Designing a minibinder against a bacterial cytotoxin

Target cytotoxin sequence: MRVARDPQFIREFTALPKTMQERATQKLALFLENPRHPSLRVKKMEGRGNVWEARITRDYRFTFEIIGDLCKLRRIGTHDILKRP

Starting binder sequence: SADERVMRNLLELMRDFIEAGASESAILQVVKAMMKPGPERARELVEKYLKESKDEEDKEVARLALKKLKRLAEEMRRERQ

Here is the predicted structure of the unmutated complex.
Amino acid sequence: MRVARDPQFIREFTALPKTMQERATQKLALFLENPRHPSLRVKKMEGRGNVWEARITRDYRFTFEIIGDLCKLRRIGTHDILKRP
Amino acid sequence: SADERVMRNLLELMRDFIEAGASESAILQVVKAMMKPGPERARELVEKYLKESKDEEDKEVARLALKKLKRLAEEMRRERQ
Repeated sequence: MRVARDPQFIREFTALPKTMQERATQKLALFLENPRHPSLRVKKMEGRGNVWEARITRDYRFTFEIIGDLCKLRRIGTHDILKRP
Repeated sequence: SADERVMRNLLELMRDFIEAGASESAILQVVKAMMKPGPERARELVEKYLKESKDEEDKEVARLALKKLKRLAEEMRRERQ
């Protein structure tokens, strides 16, 4: 699986609190190793094409899109990003 | 190999984080993830990436990753003493 990062994802990542950047990076590293790890609680978003969500913490999420062998990281932030994932 | 793909993704993530001004603790978390297959294997994978890369910025990120991996491995040994 190749992984790309949307510029919006990178901007949103750097806007996170530093401690959340640390937690998010731990989850991203786990995702790169095993996207099916249960703690990530990956699920497909209904009605949003091929967009998926993953859990960082109770309040923080990231979204990604699967296009063949490519995974494109899209958004990261509070669960409010799920309104436009 | 799976190890090689994961390491390439981590090195690319590290580059993006550095360019975007991510926190040092976030960058350190990427380096800690690189260490998962162990210090010797991590070094081998990053050295391979460094040798095979043709982009000087990718090479610089790999050199920085090697430096941070060495420091992390040394700290882990000292903590066990």

Every structure and every effect on binding described here comes from a computational prediction, and none has been measured.

1. What does the replacement Q29E, in the binder's second helix, do to binding? Result: Predicted binding is stronger. Like the glutamine before it, the glutamate lies against target E22, T25 and Q26 and forms a hydrogen bond with Q26. These unchanged contacts do not explain the gain, especially as the new negative charge sits near the target's acidic E22. This mutant becomes the parent sequence, the basis for further replacements and comparisons.

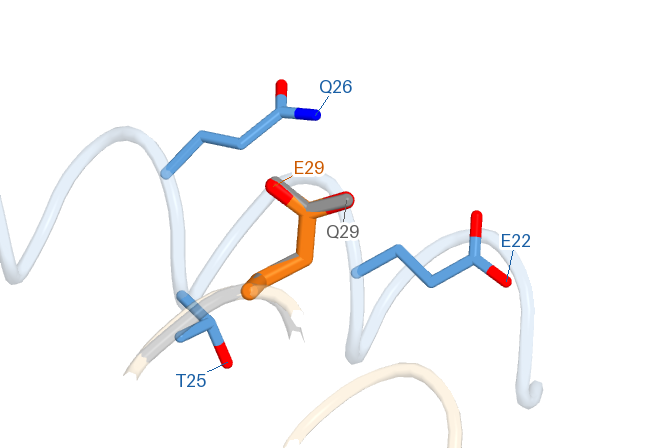
Q29E beside target E22, T25 and Q26, with the old side chain in gray, the new one in orange and target residues in blue. In every panel, a dashed line is a polar contact in that particular model; the discussion ignores those that don't recur across predictions.

2. How does the mutant with R5Q, in the binder's first helix, compare with the parent sequence? Result: Predicted affinity is higher, and R5Q is carried forward. The arginine touches target M1, whereas the glutamine touches R2 as well. Nearby, binder N9 gains a hydrogen bond to the backbone of target V3 and binder L13 meets target R5, although binder L10 and D16 lose some packing. Removing a positive charge may ease the approach to this arginine-bearing strand of the target.

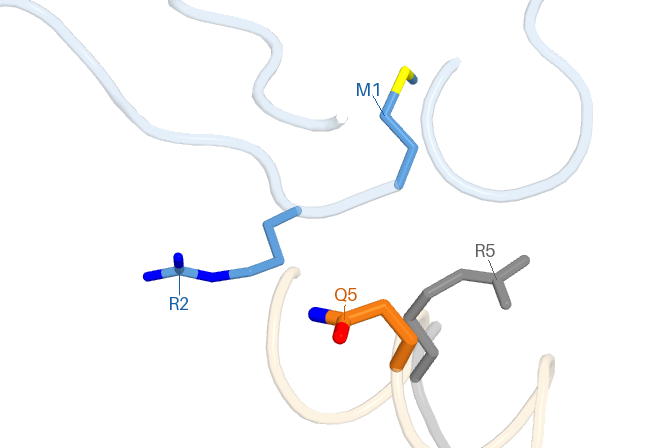
R5Q shown with target M1 and R2.

3. What happens when F17L exchanges an aromatic ring in the first helix for a branched side chain? Result: The replacement is predicted to weaken binding, so the parent sequence keeps F17. Phenylalanine reaches target I10, F13 and T25, but leucine retains only F13. Binder V30 picks up contact with target T25, while binder L13 loses target R5. Leucine is probably too small to fill this largely hydrophobic space between the target's helices.

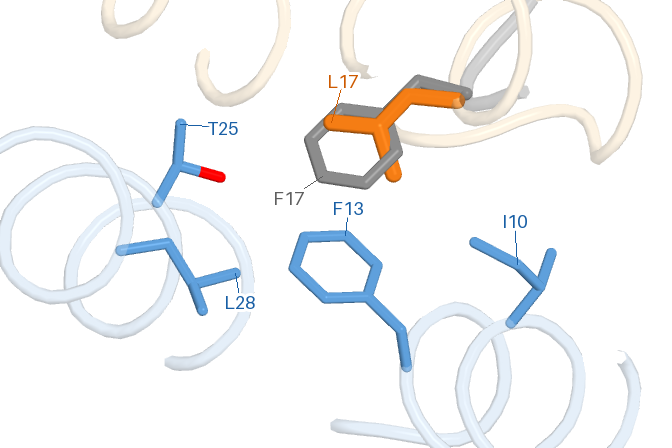
F17L among target I10, F13, T25 and L28.

4. N9I makes a polar position in the first helix hydrophobic; what is the effect? Result: Predicted affinity decreases, and the mutant is set aside. The asparagine forms hydrogen bonds to the backbone of target M1 and V3 and rests against V3 and L32. Isoleucine preserves the packing, but its side chain cannot form hydrogen bonds, and binder Q5 also loses touch with target M1 and R2. The amide appears to help fasten this end of the helix to the target's strand.

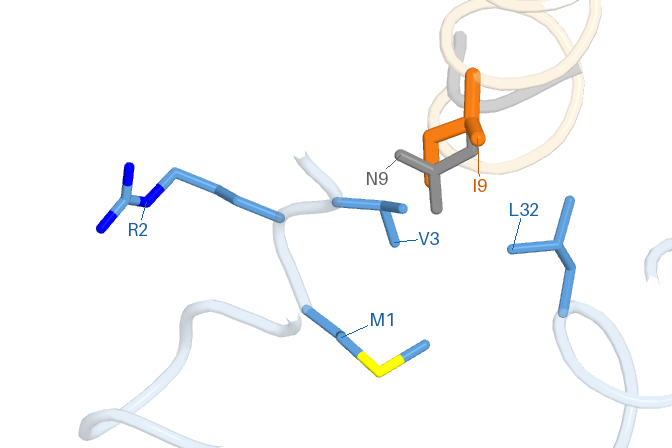
N9I next to target M1, R2, V3 and L32.

5. How does binding respond to L10D, one position further along the helix? Result: Predicted binding is much weaker, so L10 stays. Leucine sits against target L32, which aspartate only grazes. New contacts from binder V6 to target E33 and from binder D16 to target R5 do not compensate. The likely cost is the loss of hydrophobic packing, together with placing a charge that needs water beside a nonpolar surface.

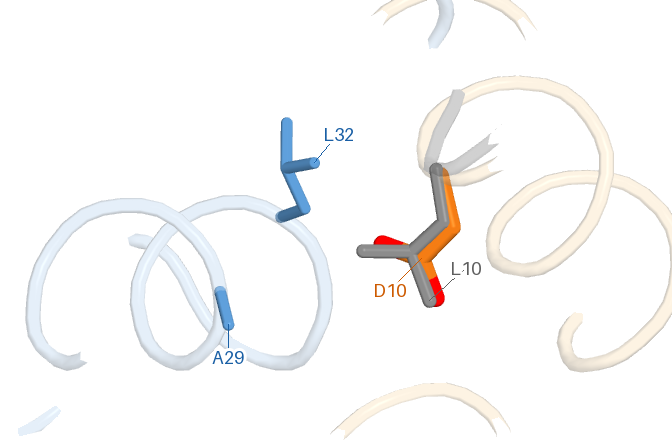
L10D with target A29 and L32.

6. What follows from V6I, which adds a carbon to a side chain in the first helix? Result: Predicted affinity is about the same, and the parent sequence keeps V6. Valine only brushes target L32 and E33, while isoleucine makes fuller contact with E33. The position seems to lie at the rim of the interface, where a little extra packing counts for little.

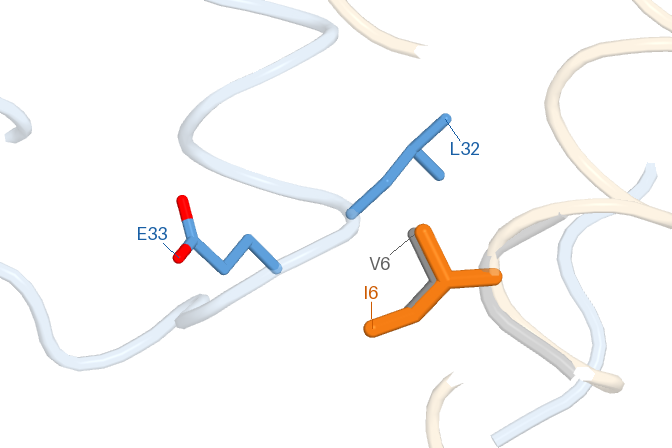
V6I near target L32 and E33.

7. Does G21S, in the loop between the binder's first and second helices, alter binding? Result: Predicted binding is essentially unchanged, and the replacement is not kept. Glycine has only a glancing contact with target T14, and serine makes no consistent contact with the target. Neither residue appears to contribute much to the interface.

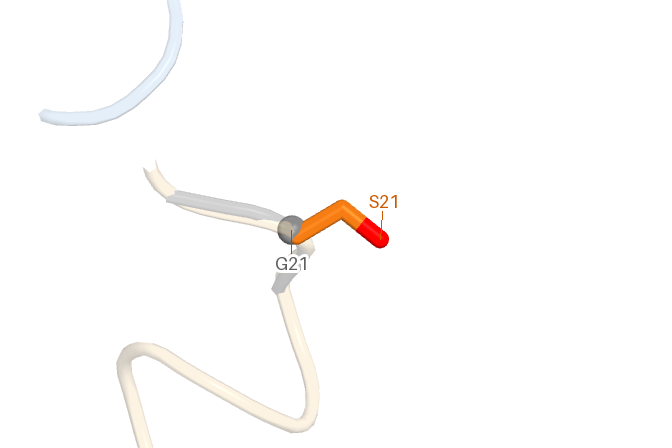
G21S, with no target residue close enough to be drawn.

8. How does the mutant fare when L13Y places a tyrosine in the first helix? Result: Predicted affinity stays about level, so L13 remains. Leucine contacts target R5. Tyrosine keeps that contact, extends to target L28 and L32, and forms a hydrogen bond to the backbone of L28, while binder V6 settles against target L32 and E33. The contacts do not explain the lack of a gain, a reminder that added interactions need not improve a prediction.

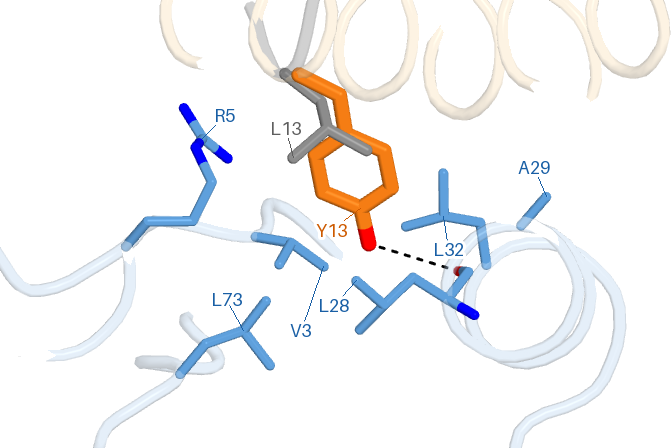
L13Y surrounded by target V3, R5, L28, A29, L32 and L73.

9. What is the effect of removing a first-helix side chain with N9G? Result: This replacement is predicted to impair binding greatly, and N9 is retained. Glycine loses the hydrogen bonds to the backbone of target M1 and V3 and scarcely reaches target L32. Binder Q5 and L13 also lose their contacts, though binder V6, L10 and D16 gain some. Compared with isoleucine at this position, glycine gives up packing as well and tends to destabilize helices, which may account for the larger penalty.

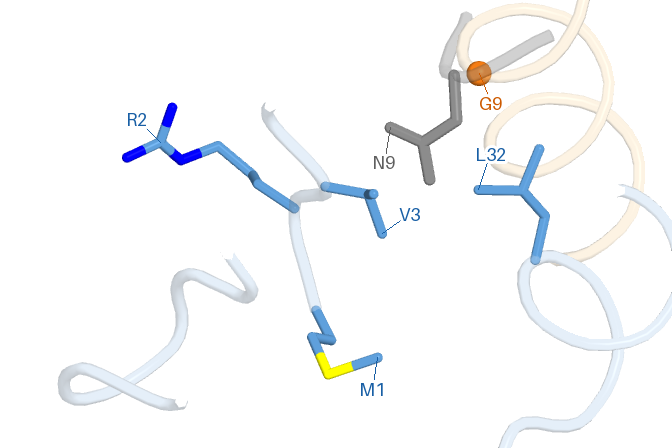
N9G beside target M1, R2, V3 and L32.

10. E12R reverses a charge on the first helix; how does that affect binding? Result: Predicted affinity is lower, and the parent sequence stands. Glutamate forms a salt bridge with target R5, whereas arginine hardly meets that residue. Binder L13 also loses contact with target R5, while binder L10 and D16 gain some packing. Turning an attraction into a repulsion between positive charges is a plausible cause.

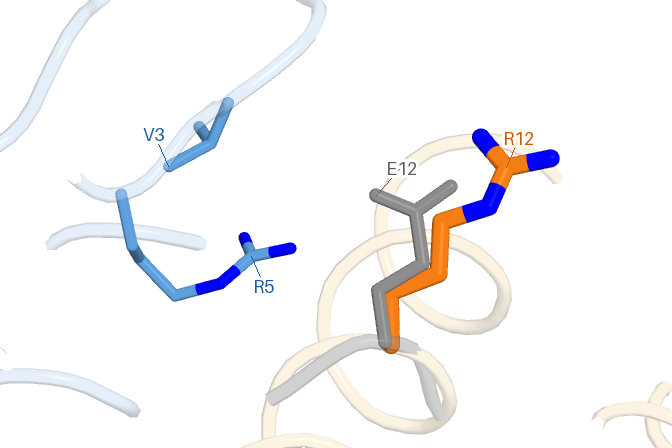
E12R with target V3 and R5.

11. What comes of combining Q5N in the first helix, A22V in the loop and E29F in the second helix? Result: Predicted affinity decreases sharply, and none of these replacements is kept. The shorter asparagine loses the glutamine's contacts with target M1 and R2. Valine touches target F13, as alanine does. Phenylalanine still lies along target E22, T25 and Q26 but lacks the glutamate's hydrogen bond to Q26. The backbone of binder S23 also loses its hydrogen bond to target Q21. Any of these losses could matter, so the blame cannot be assigned to one replacement.

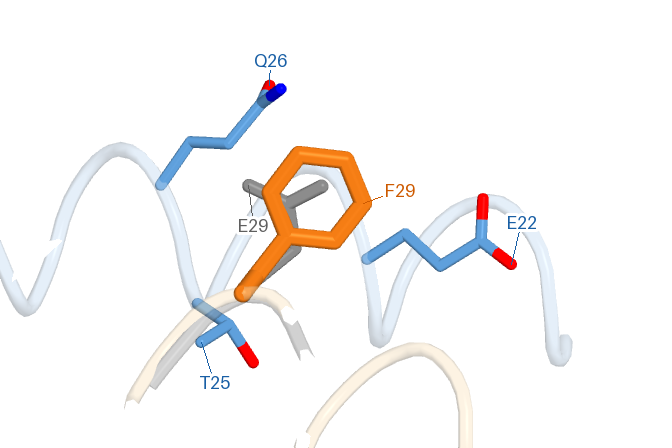
E29F against target E22, T25 and Q26.

12. How does a mutant carrying D16A and F17W in the first helix, plus S23A in the loop, compare? Result: Together they are predicted to strengthen binding, and this mutant becomes the parent sequence. Tryptophan keeps the phenylalanine's contacts with target I10 and F13, adds F9 and L28, and forms a hydrogen bond with T25. Binder A16 rests against target R5, giving up the aspartate's salt bridge to it and its contact with target I10. Binder A23 lacks the serine's side-chain hydrogen bond to target Q21 but keeps the backbone one and still touches target K18. Elsewhere, binder E12 loses its salt bridge, and binder N9 loses its hydrogen bond to target V3. Fuller occupation of the hydrophobic space by the larger ring may outweigh these polar losses, in keeping with F17L, but no mutant isolates the tryptophan's share.

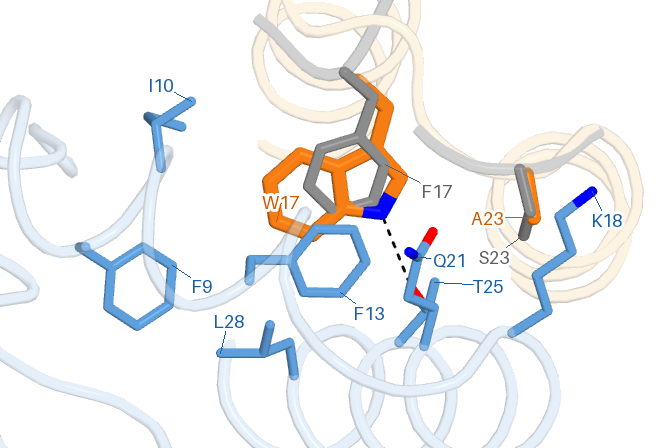
F17W and S23A with target F9, I10, F13, K18, Q21, T25 and L28.

13. What does A26E, which puts a longer, charged side chain in the second helix, do? Result: Predicted affinity is far lower, so A26 stays. Both residues touch target Q21, but in the mutant, binder A23 loses its contact with target K18 and its backbone hydrogen bond to target Q21. The glutamate probably needs more room and more water than this site offers, and may push the neighboring loop away.

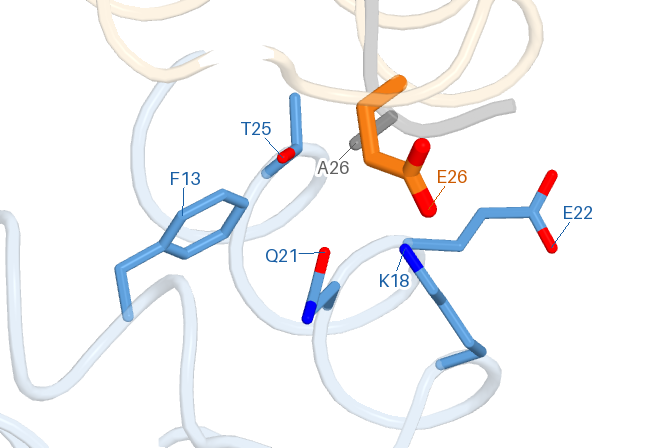
A26E among target F13, K18, Q21, E22 and T25.

14. How does binding respond to A22R in the loop? Result: Predicted binding is weaker, and the mutant is dropped. In this parent sequence, alanine only skims target F13 and Q21. Arginine makes firmer contact with target F13 and T14, but the hydrogen bond from the backbone of binder A23 to target Q21 disappears. Accommodating the long side chain may shift the loop, at a cost greater than the new packing repays.

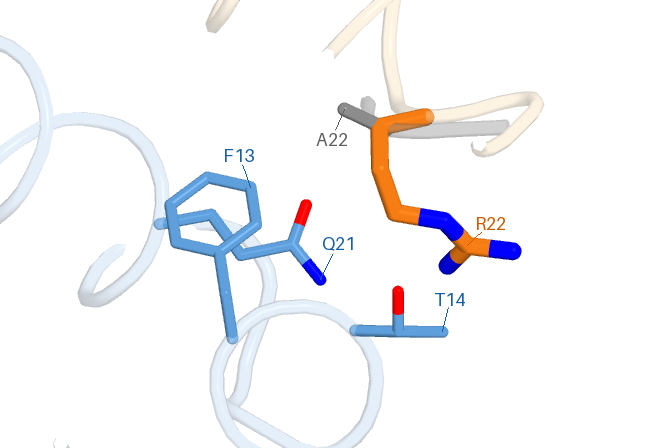
A22R near target F13, T14 and Q21.

15. What happens when K36N removes a positive charge from the second helix? Result: Predicted affinity shows no clear change, and the parent sequence keeps K36. Lysine lies against target E33 and forms a salt bridge with it, while asparagine keeps the contact and supplies a hydrogen bond instead. A neutral polar partner seems to serve about as well as a charged one here.

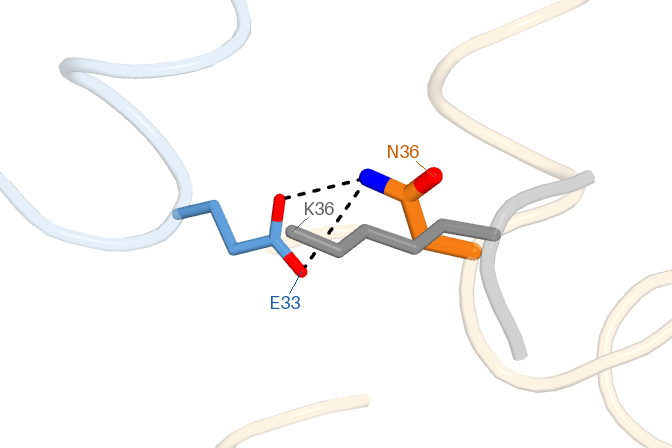
K36N beside target E33.

16. What is the joint effect of A16V in the first helix, A23V in the loop and A26P in the second helix? Result: The combination is predicted to impair binding and is not carried forward. Binder V16 adds target I10 to the alanine's contact with target R5, while binder W17 loses target I10. Binder V23 still touches target K18 but loses the backbone hydrogen bond to target Q21, and proline contacts Q21 as alanine does. Crowding of the tryptophan or a distorted backbone around the loop could be responsible, but the replacements cannot be judged separately.

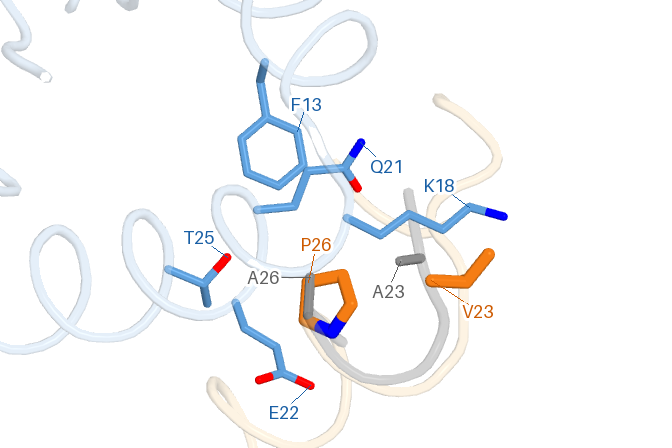
A26P and A23V with target F13, K18, Q21, E22 and T25.

The best design overall is mutant 12, which carries R5Q, D16A, F17W, S23A and Q29E. Its predicted binding is much stronger than that of the starting binder, and its interface is modelled with confidence.

Final binder sequence: SADEQVMRNLLELMRAWIEAGAAESAILEVVKAMMKPGPERARELVEKYLKESKDEEDKEVARLALKKLKRLAEEMRRERQ

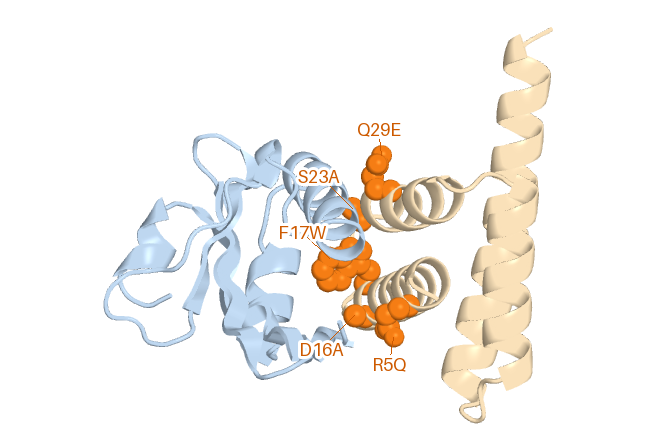
The whole final complex, with the target in pale blue, the binder in pale orange and the side chains that differ from the start as orange spheres.

Against this target, the predictions favor hydrophobic anchors flanked by hydrogen bonds. Binder position 17 suits a large aromatic residue, with tryptophan reaching target F9, I10, F13 and L28 and bonding to T25, although its benefit is seen only alongside D16A and S23A. Binder position 10 suits a hydrophobic leucine against target A29 and L32, and position 9 an asparagine that can bond to the target's backbone. Glutamine is preferred to arginine at binder position 5, and glutamate to glutamine at position 29, which bonds to target Q26.

Around the binder's loop, the predictions favor small residues at positions 22, 23 and 26: every mutant that loses the hydrogen bond from the backbone of position 23 to target Q21 has lower predicted affinity. Binder positions 6, 13, 21 and 36 tolerate the replacements tried without benefiting. The changes to avoid, by these predictions, are a smaller side chain at binder position 17, an acid at 10 or 26, loss of the amide at 9, a positive charge at 12 facing target R5, and added bulk at loop position 22.